Changes to a minibinder against CheW

The target is chemotaxis protein CheW from Rhodobacterales.

Target sequence: MSDQTTEEQTEDRIEIVSFTIGEQAFCLNIGHVLEIRGWTSTTTLPHAPEYVVGMMNLRGAVLPVMDLSLRLGLGKTVPESRSVIIIAHIDKKSVGFLVDAVSNILTVNQADMQPTPEVSSARTAAFIRGVYTMDDTIVRAIDVHQIMPQDNLVAA

Starting binder: RREELVRRLAPVLTTSNSEREFRRRARRAIREVYPNLRNIDGKLRAMALLFRHLQRLRAAGDRAGARRHLRVFRAYFRRRLALHDAGFFSNNQ

Predicted complex (target, then binder):
Amino acid sequence: MSDQTTEEQTEDRIEIVSFTIGEQAFCLNIGHVLEIRGWTSTTTLPHAPEYVVGMMNLRGAVLPVMDLSLRLGLGKTVPESRSVIIIAHIDKKSVGFLVDAVSNILTVNQADMQPTPEVSSARTAAFIRGVYTMDDTIVRAIDVHQIMPQDNLVAA
Amino acid sequence: RREELVRRLAPVLTTSNSEREFRRRARRAIREVYPNLRNIDGKLRAMALLFRHLQRLRAAGDRAGARRHLRVFRAYFRRRLALHDAGFFSNNQ
């Protein structure tokens, strides 16, 4: 069954993976997500930015794991057994995002994205494309192109 | 091969009665088509989210949403498997 013509606005609908850092909800387009795994220790990388927890081995490929909370200016994460690494591939680069928990996949209409609230810090706002409002919940859409580690830490 | 697995996984998604059953059947299908594919557990976490979203769409009676979700599911796994076939996850030693 193909979609009906009255469903043309549903072609603007995307699926996102929502996740949490502290009390705040964030999301990524599922098209950027390669896999989601439980926290595991990493190999420390000297001279890396402080938000890089270390490197992980994913089937022989080595990729950085980013403390996403610290990257966003929300404070350093203390990883727990329930913590999650979201493996993302954006353009030709792979990175792991350390987050507190993955929540759900949601369907959103991209046209419904609203500007980031003015109360966000400049550092946090620089990494957020906008927000989706769902009932009483704000979900902050990560700007994947801005969030990536600077320079040559990300394997091509 | 890739299209074969995508075709086999769609029924697993739509006919499984629980996330545990879904994970078991999905793991089996993946191993039968790609016996050397590594880190299946990481892939199953994302697949479980897709399974739960389908269940929510069905419970809400959202037939158009469920059809769209199946297209999203197929696209997601085609991309994942294309990266695998191109050697992105090239640790089949």

All structures and binding outcomes here are computed predictions, and none comes from an experiment.

Trial 1. Q: How does the starting binder, the first template, fare with R45E in helix 3 and V72A in helix 4? A: It comes out behind in the prediction. Binder Arg45 rests against target Ile36 and Arg37, whereas Glu45 keeps only Ile36, and the small Ala72 hardly reaches target Glu15, which Val72 lies against. Binder Tyr76 gains a hydrogen bond to the backbone of target Val33, apparently too little to compensate. This trial cannot separate the two changes.

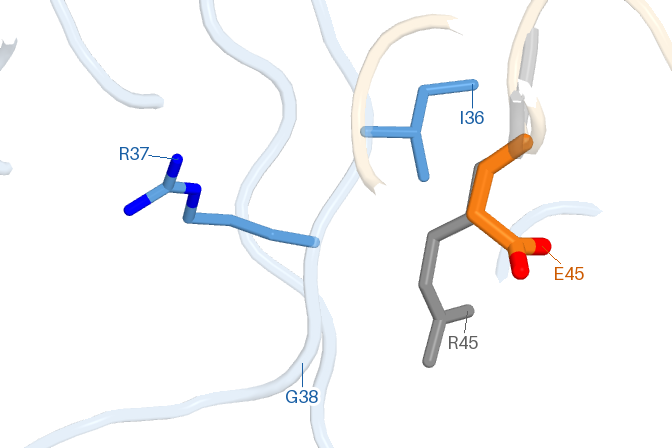
R45E beside target Ile36, Arg37 and Gly38, with the old side chain gray, the new one orange and target residues blue. In every panel, a dashed line is a polar contact in that particular model; some don't hold up in repeat predictions, and the text doesn't count them.

Trial 2. Q: What does M47L in helix 3 do? A: The prediction puts it behind the template. Neither methionine nor leucine here makes lasting contact with the target, so the contacts do not explain the result.

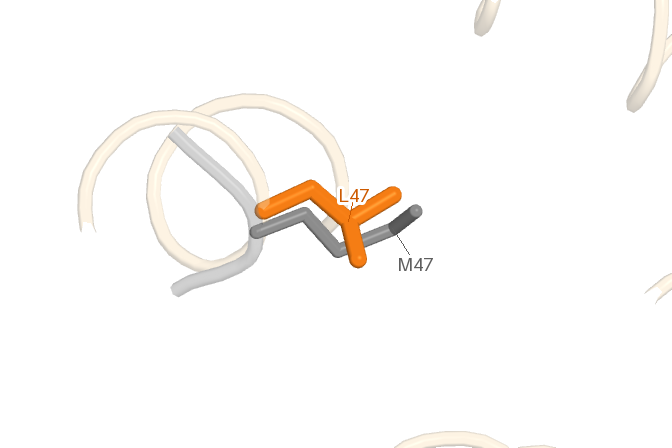
M47L, with no target residue near enough to show.

Trial 3. Q: What about L49P in helix 3 with N91R in the C-terminal loop? A: The pair comes out far behind, with no reliable predicted placement on the target. In the template, Leu49 nestles against target Val102 and Ile105, while Asn91 touches target Arg59 and hydrogen-bonds to its backbone. Proline may distort the helix, and arginine may repel Arg59; either could be responsible.

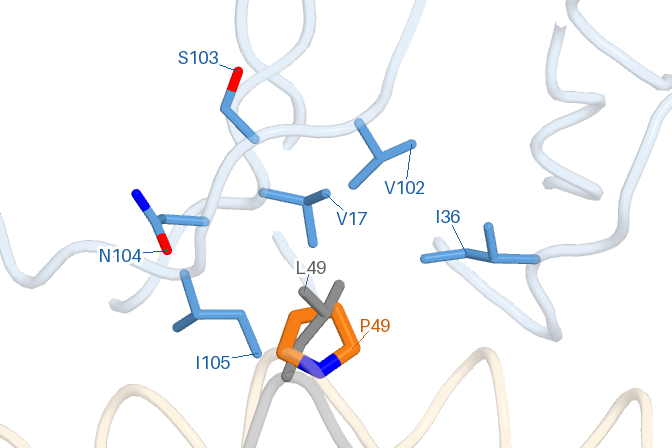
L49P overlaid on the template's pose, near target Val102 and Ile105.

Trial 4. Q: How does V72A fare alone? A: It falls behind in the prediction. With two fewer methyl groups, the binder side chain only grazes target Glu15, suggesting that valine's bulk helps fill the interface. This change carries a cost even without R45E.

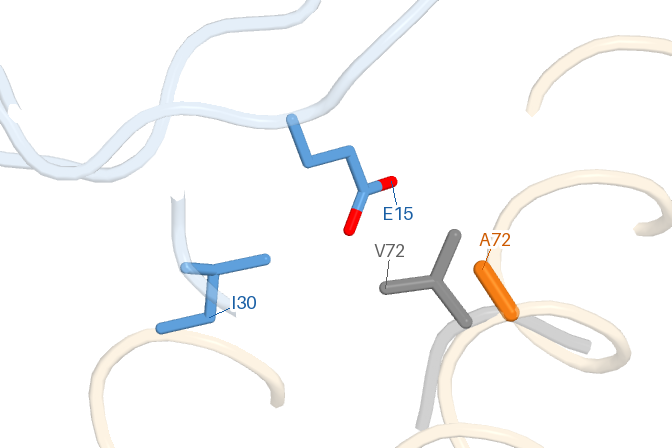
V72A beside target Glu15 and Ile30.

Trial 5. Q: What follows from L50H in helix 3? A: This variant comes out behind. Binder Leu50 touches target Ile30 and Ile105, but His50 keeps only Ile105. Binder Tyr76 also loses Ile30, and binder Arg45 loses target Ile36 and Arg37, although binder Leu49 and His53 pick up target Asn104 and Thr107, respectively. A polar ring probably suits the two greasy isoleucines poorly.

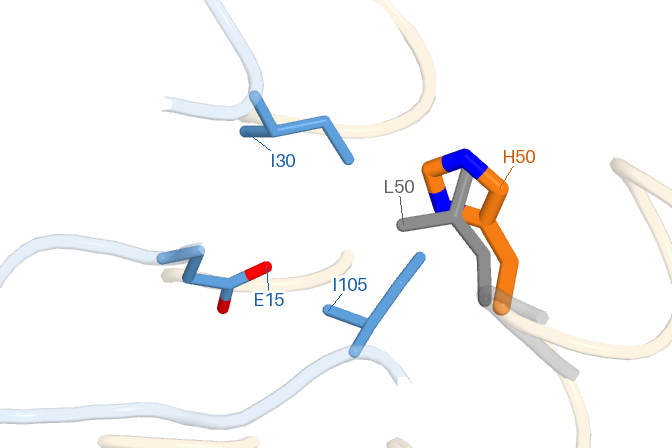
L50H beside target Glu15, Ile30 and Ile105.

Trial 6. Q: What happens with R79W in helix 4? A: The prediction leaves it far behind. Binder Arg79 hydrogen-bonds to the backbone of target Gly31, while the variant has no dependable modelled complex. A bulky, rigid tryptophan probably cannot reproduce the bond made by arginine's flexible polar tip.

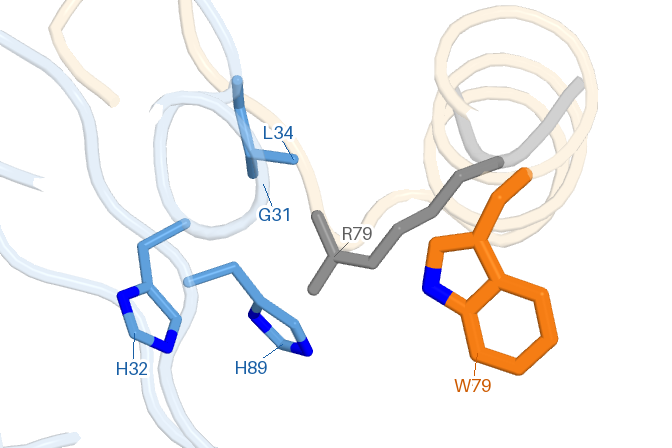
R79W overlaid on the template's pose, near target Gly31, Leu34 and His89.

Trial 7. Q: Where does L50F leave the binder? A: It comes out ahead in the prediction and becomes the template. Binder Phe50 meets the same target residues as leucine, Ile30 and Ile105. With the partners unchanged, a plausible explanation is that the larger nonpolar ring fills this hydrophobic patch more completely.

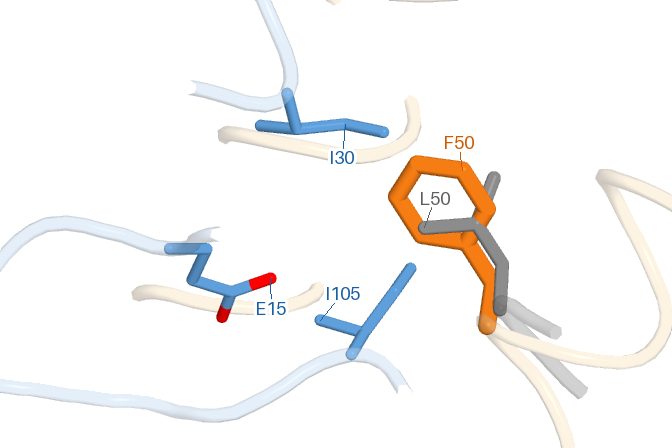
L50F beside target Glu15, Ile30 and Ile105.

Trial 8. Q: What does R45L in helix 3 do? A: It lands far behind the template in the prediction. Binder Arg45 lies along target Ile36 and Arg37, but the leucine variant cannot be placed with confidence. Since the Glu45 variant still docks, the site may prefer a charged side chain, though the two trials use different templates.

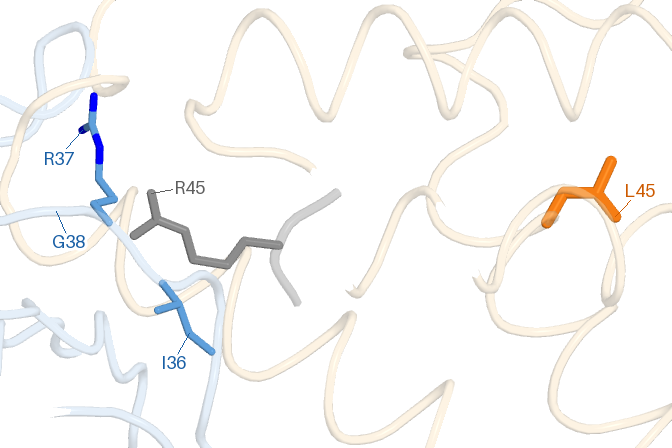
R45L overlaid on the template's pose, near target Ile36, Arg37 and Gly38.

Trial 9. Q: How do G65Y in helix 4 and N91E in the C-terminal loop fare? A: Together they come out far behind, and the predicted docking is uncertain. In the template, Gly65 only brushes target Arg13, and Asn91 now just grazes target Arg59 and Gly60. Tyrosine may crowd its surroundings, but such faint contacts do not explain the result or single out either change.

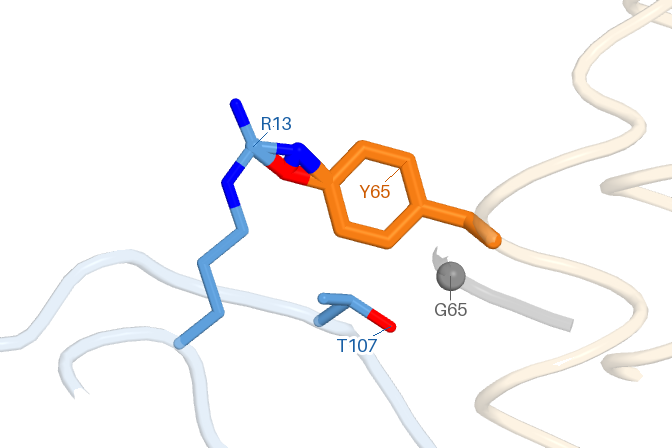
G65Y beside target Arg13 and Thr107.

Trial 10. Q: What is the effect of R68P in helix 4? A: The variant falls far behind in the prediction. Binder Arg68 leans on target Arg13, whereas proline yields no trustworthy complex. Proline lacks both arginine's reach and the backbone hydrogen that helps hold a helix together, so either loss may matter.

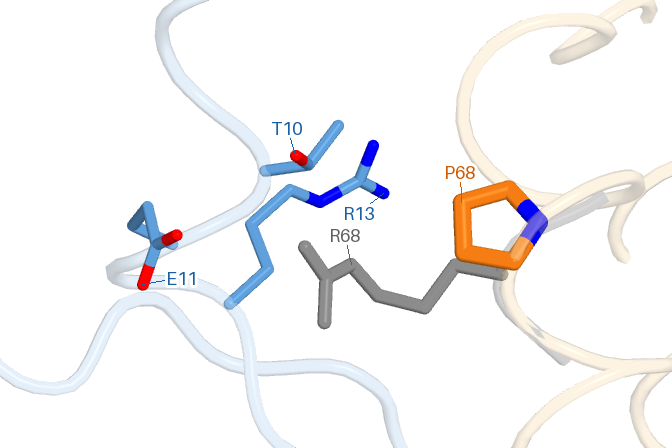
R68P overlaid on the template's pose, near target Thr10, Glu11 and Arg13.

Trial 11. Q: What if helix 3 takes both L49K and R56P? A: The design comes out far behind, without a reliable predicted binding mode. In the template, Leu49 covers target Val102 and Ile105, and Arg56 hydrogen-bonds to target Asn104. Lysine would bring charge to a nonpolar patch, while proline would remove that bond and could bend the helix. Their separate shares are unknown.

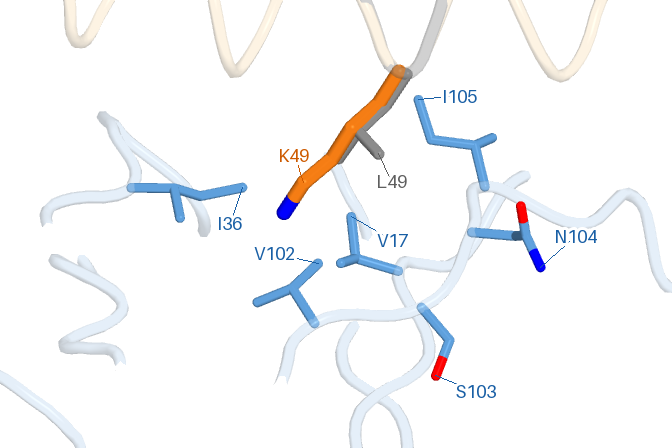
L49K overlaid on the template's pose, near target Val102, Asn104 and Ile105.

Trial 12. Q: How does F50I compare with the template? A: It is far behind in the prediction. Binder Ile50 keeps target Ile105 but loses Ile30, and binder Tyr76 trades target Ile30 for Leu34. Hydrophobicity alone seems insufficient: leucine and phenylalanine span both target isoleucines, while histidine and isoleucine reach only one.

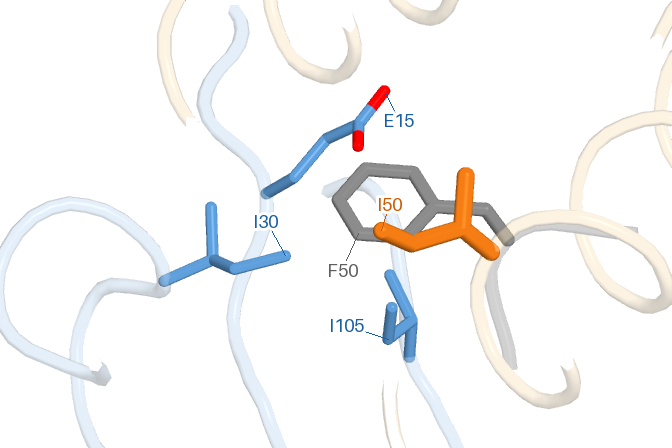
F50I beside target Glu15, Ile30 and Ile105.

Trial 13. Q: What comes of R79L in helix 4? A: The prediction places it far behind. In this template, Arg79 hydrogen-bonds to the target backbone at Gly31 and His89. Leucine's side chain cannot do so, and the variant finds no convincing placement. Alongside R79W, this suggests a need for a long, flexible hydrogen-bond donor.

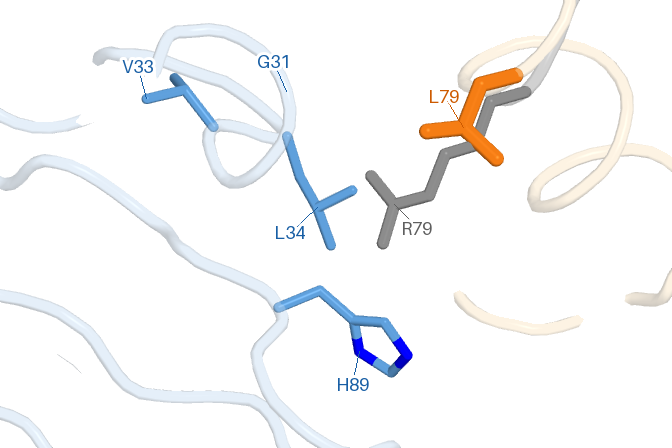
R79L beside target Gly31, Leu34 and His89.

Trial 14. Q: What about the loop changes N39G and N91A? A: They come out far behind, leaving the modelled complex uncertain. Binder Asn39 hydrogen-bonds to target Glu35, while binder Asn91 skims target Arg59 and Gly60. Glycine may forfeit that bond and loosen its loop, but neither change is tested alone.

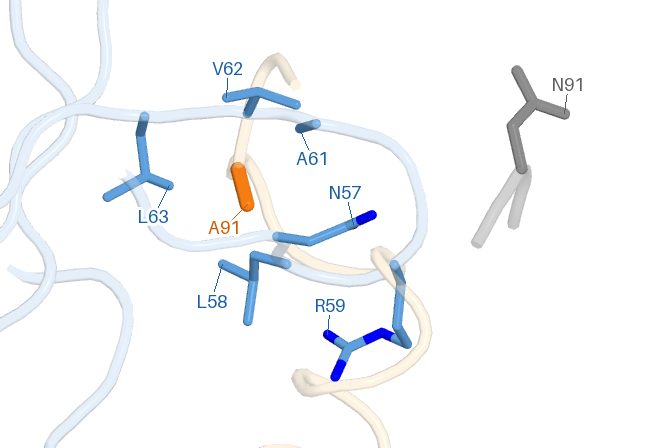
N91A overlaid on the template's pose, near target Leu58, Arg59 and Ala61.

Trial 15. Q: What happens with A46M in helix 3 and F88D in the C-terminal loop? A: The pair comes out far ahead in the prediction, and both changes are kept. Binder Ala46 scarcely reaches target Ile36, whereas Met46 settles against target Val33 and Ile36. Asp88 gives up Phe88's contact with target His89, and binder Arg68 leaves target Arg13. Methionine plausibly fills unused hydrophobic space, but the gain can only be credited to the pair.

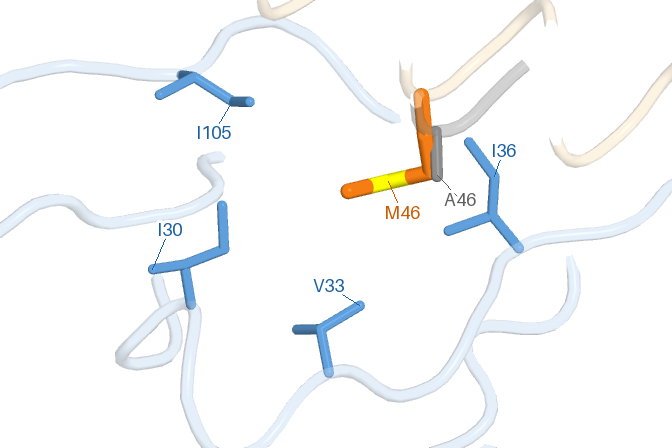
A46M beside target Ile30, Val33, Ile36 and Ile105.

The best design of the series carries A46M, L50F and F88D, and comes out far ahead of the start, with a confidently predicted interface.

Final binder: RREELVRRLAPVLTTSNSEREFRRRARRAIREVYPNLRNIDGKLRMMALFFRHLQRLRAAGDRAGARRHLRVFRAYFRRRLALHDAGDFSNNQ

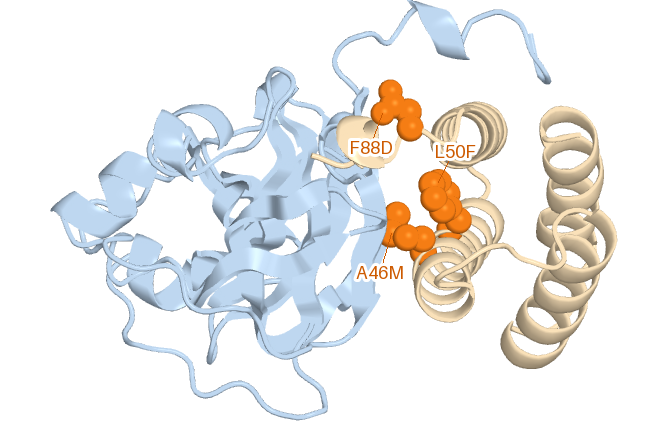
The whole final complex, with the target pale blue, the binder pale orange and side chains that differ from the start as orange spheres.

Against this target, the predictions favor a nonpolar face on binder helix 3: phenylalanine at 50 spanning target Ile30 and Ile105, leucine at 49 against Ile105, and methionine at 46, tested only with Asp88, against target Val33 and Ile36. On helix 4, valine at 72 is favored over the smaller alanine.

Around that core, the favored design keeps arginine at 45 and side chains that hydrogen-bond to the target backbone: binder His53 and Arg56 to Ile105, Tyr76 to Leu34, and Arg79 to Gly31. Binder Asn39 and Arg80 engage target Glu35, and binder His69 meets target Glu15. Of these surrounding positions, only 45 and 79 are tested singly.

The predictions disfavor proline in the interface helices, hydrophobic replacements for binder Arg45 or Arg79, and side chains at 50 that fail to reach target Ile30. They also favor keeping binder Met47 over leucine, although it makes no lasting target contact.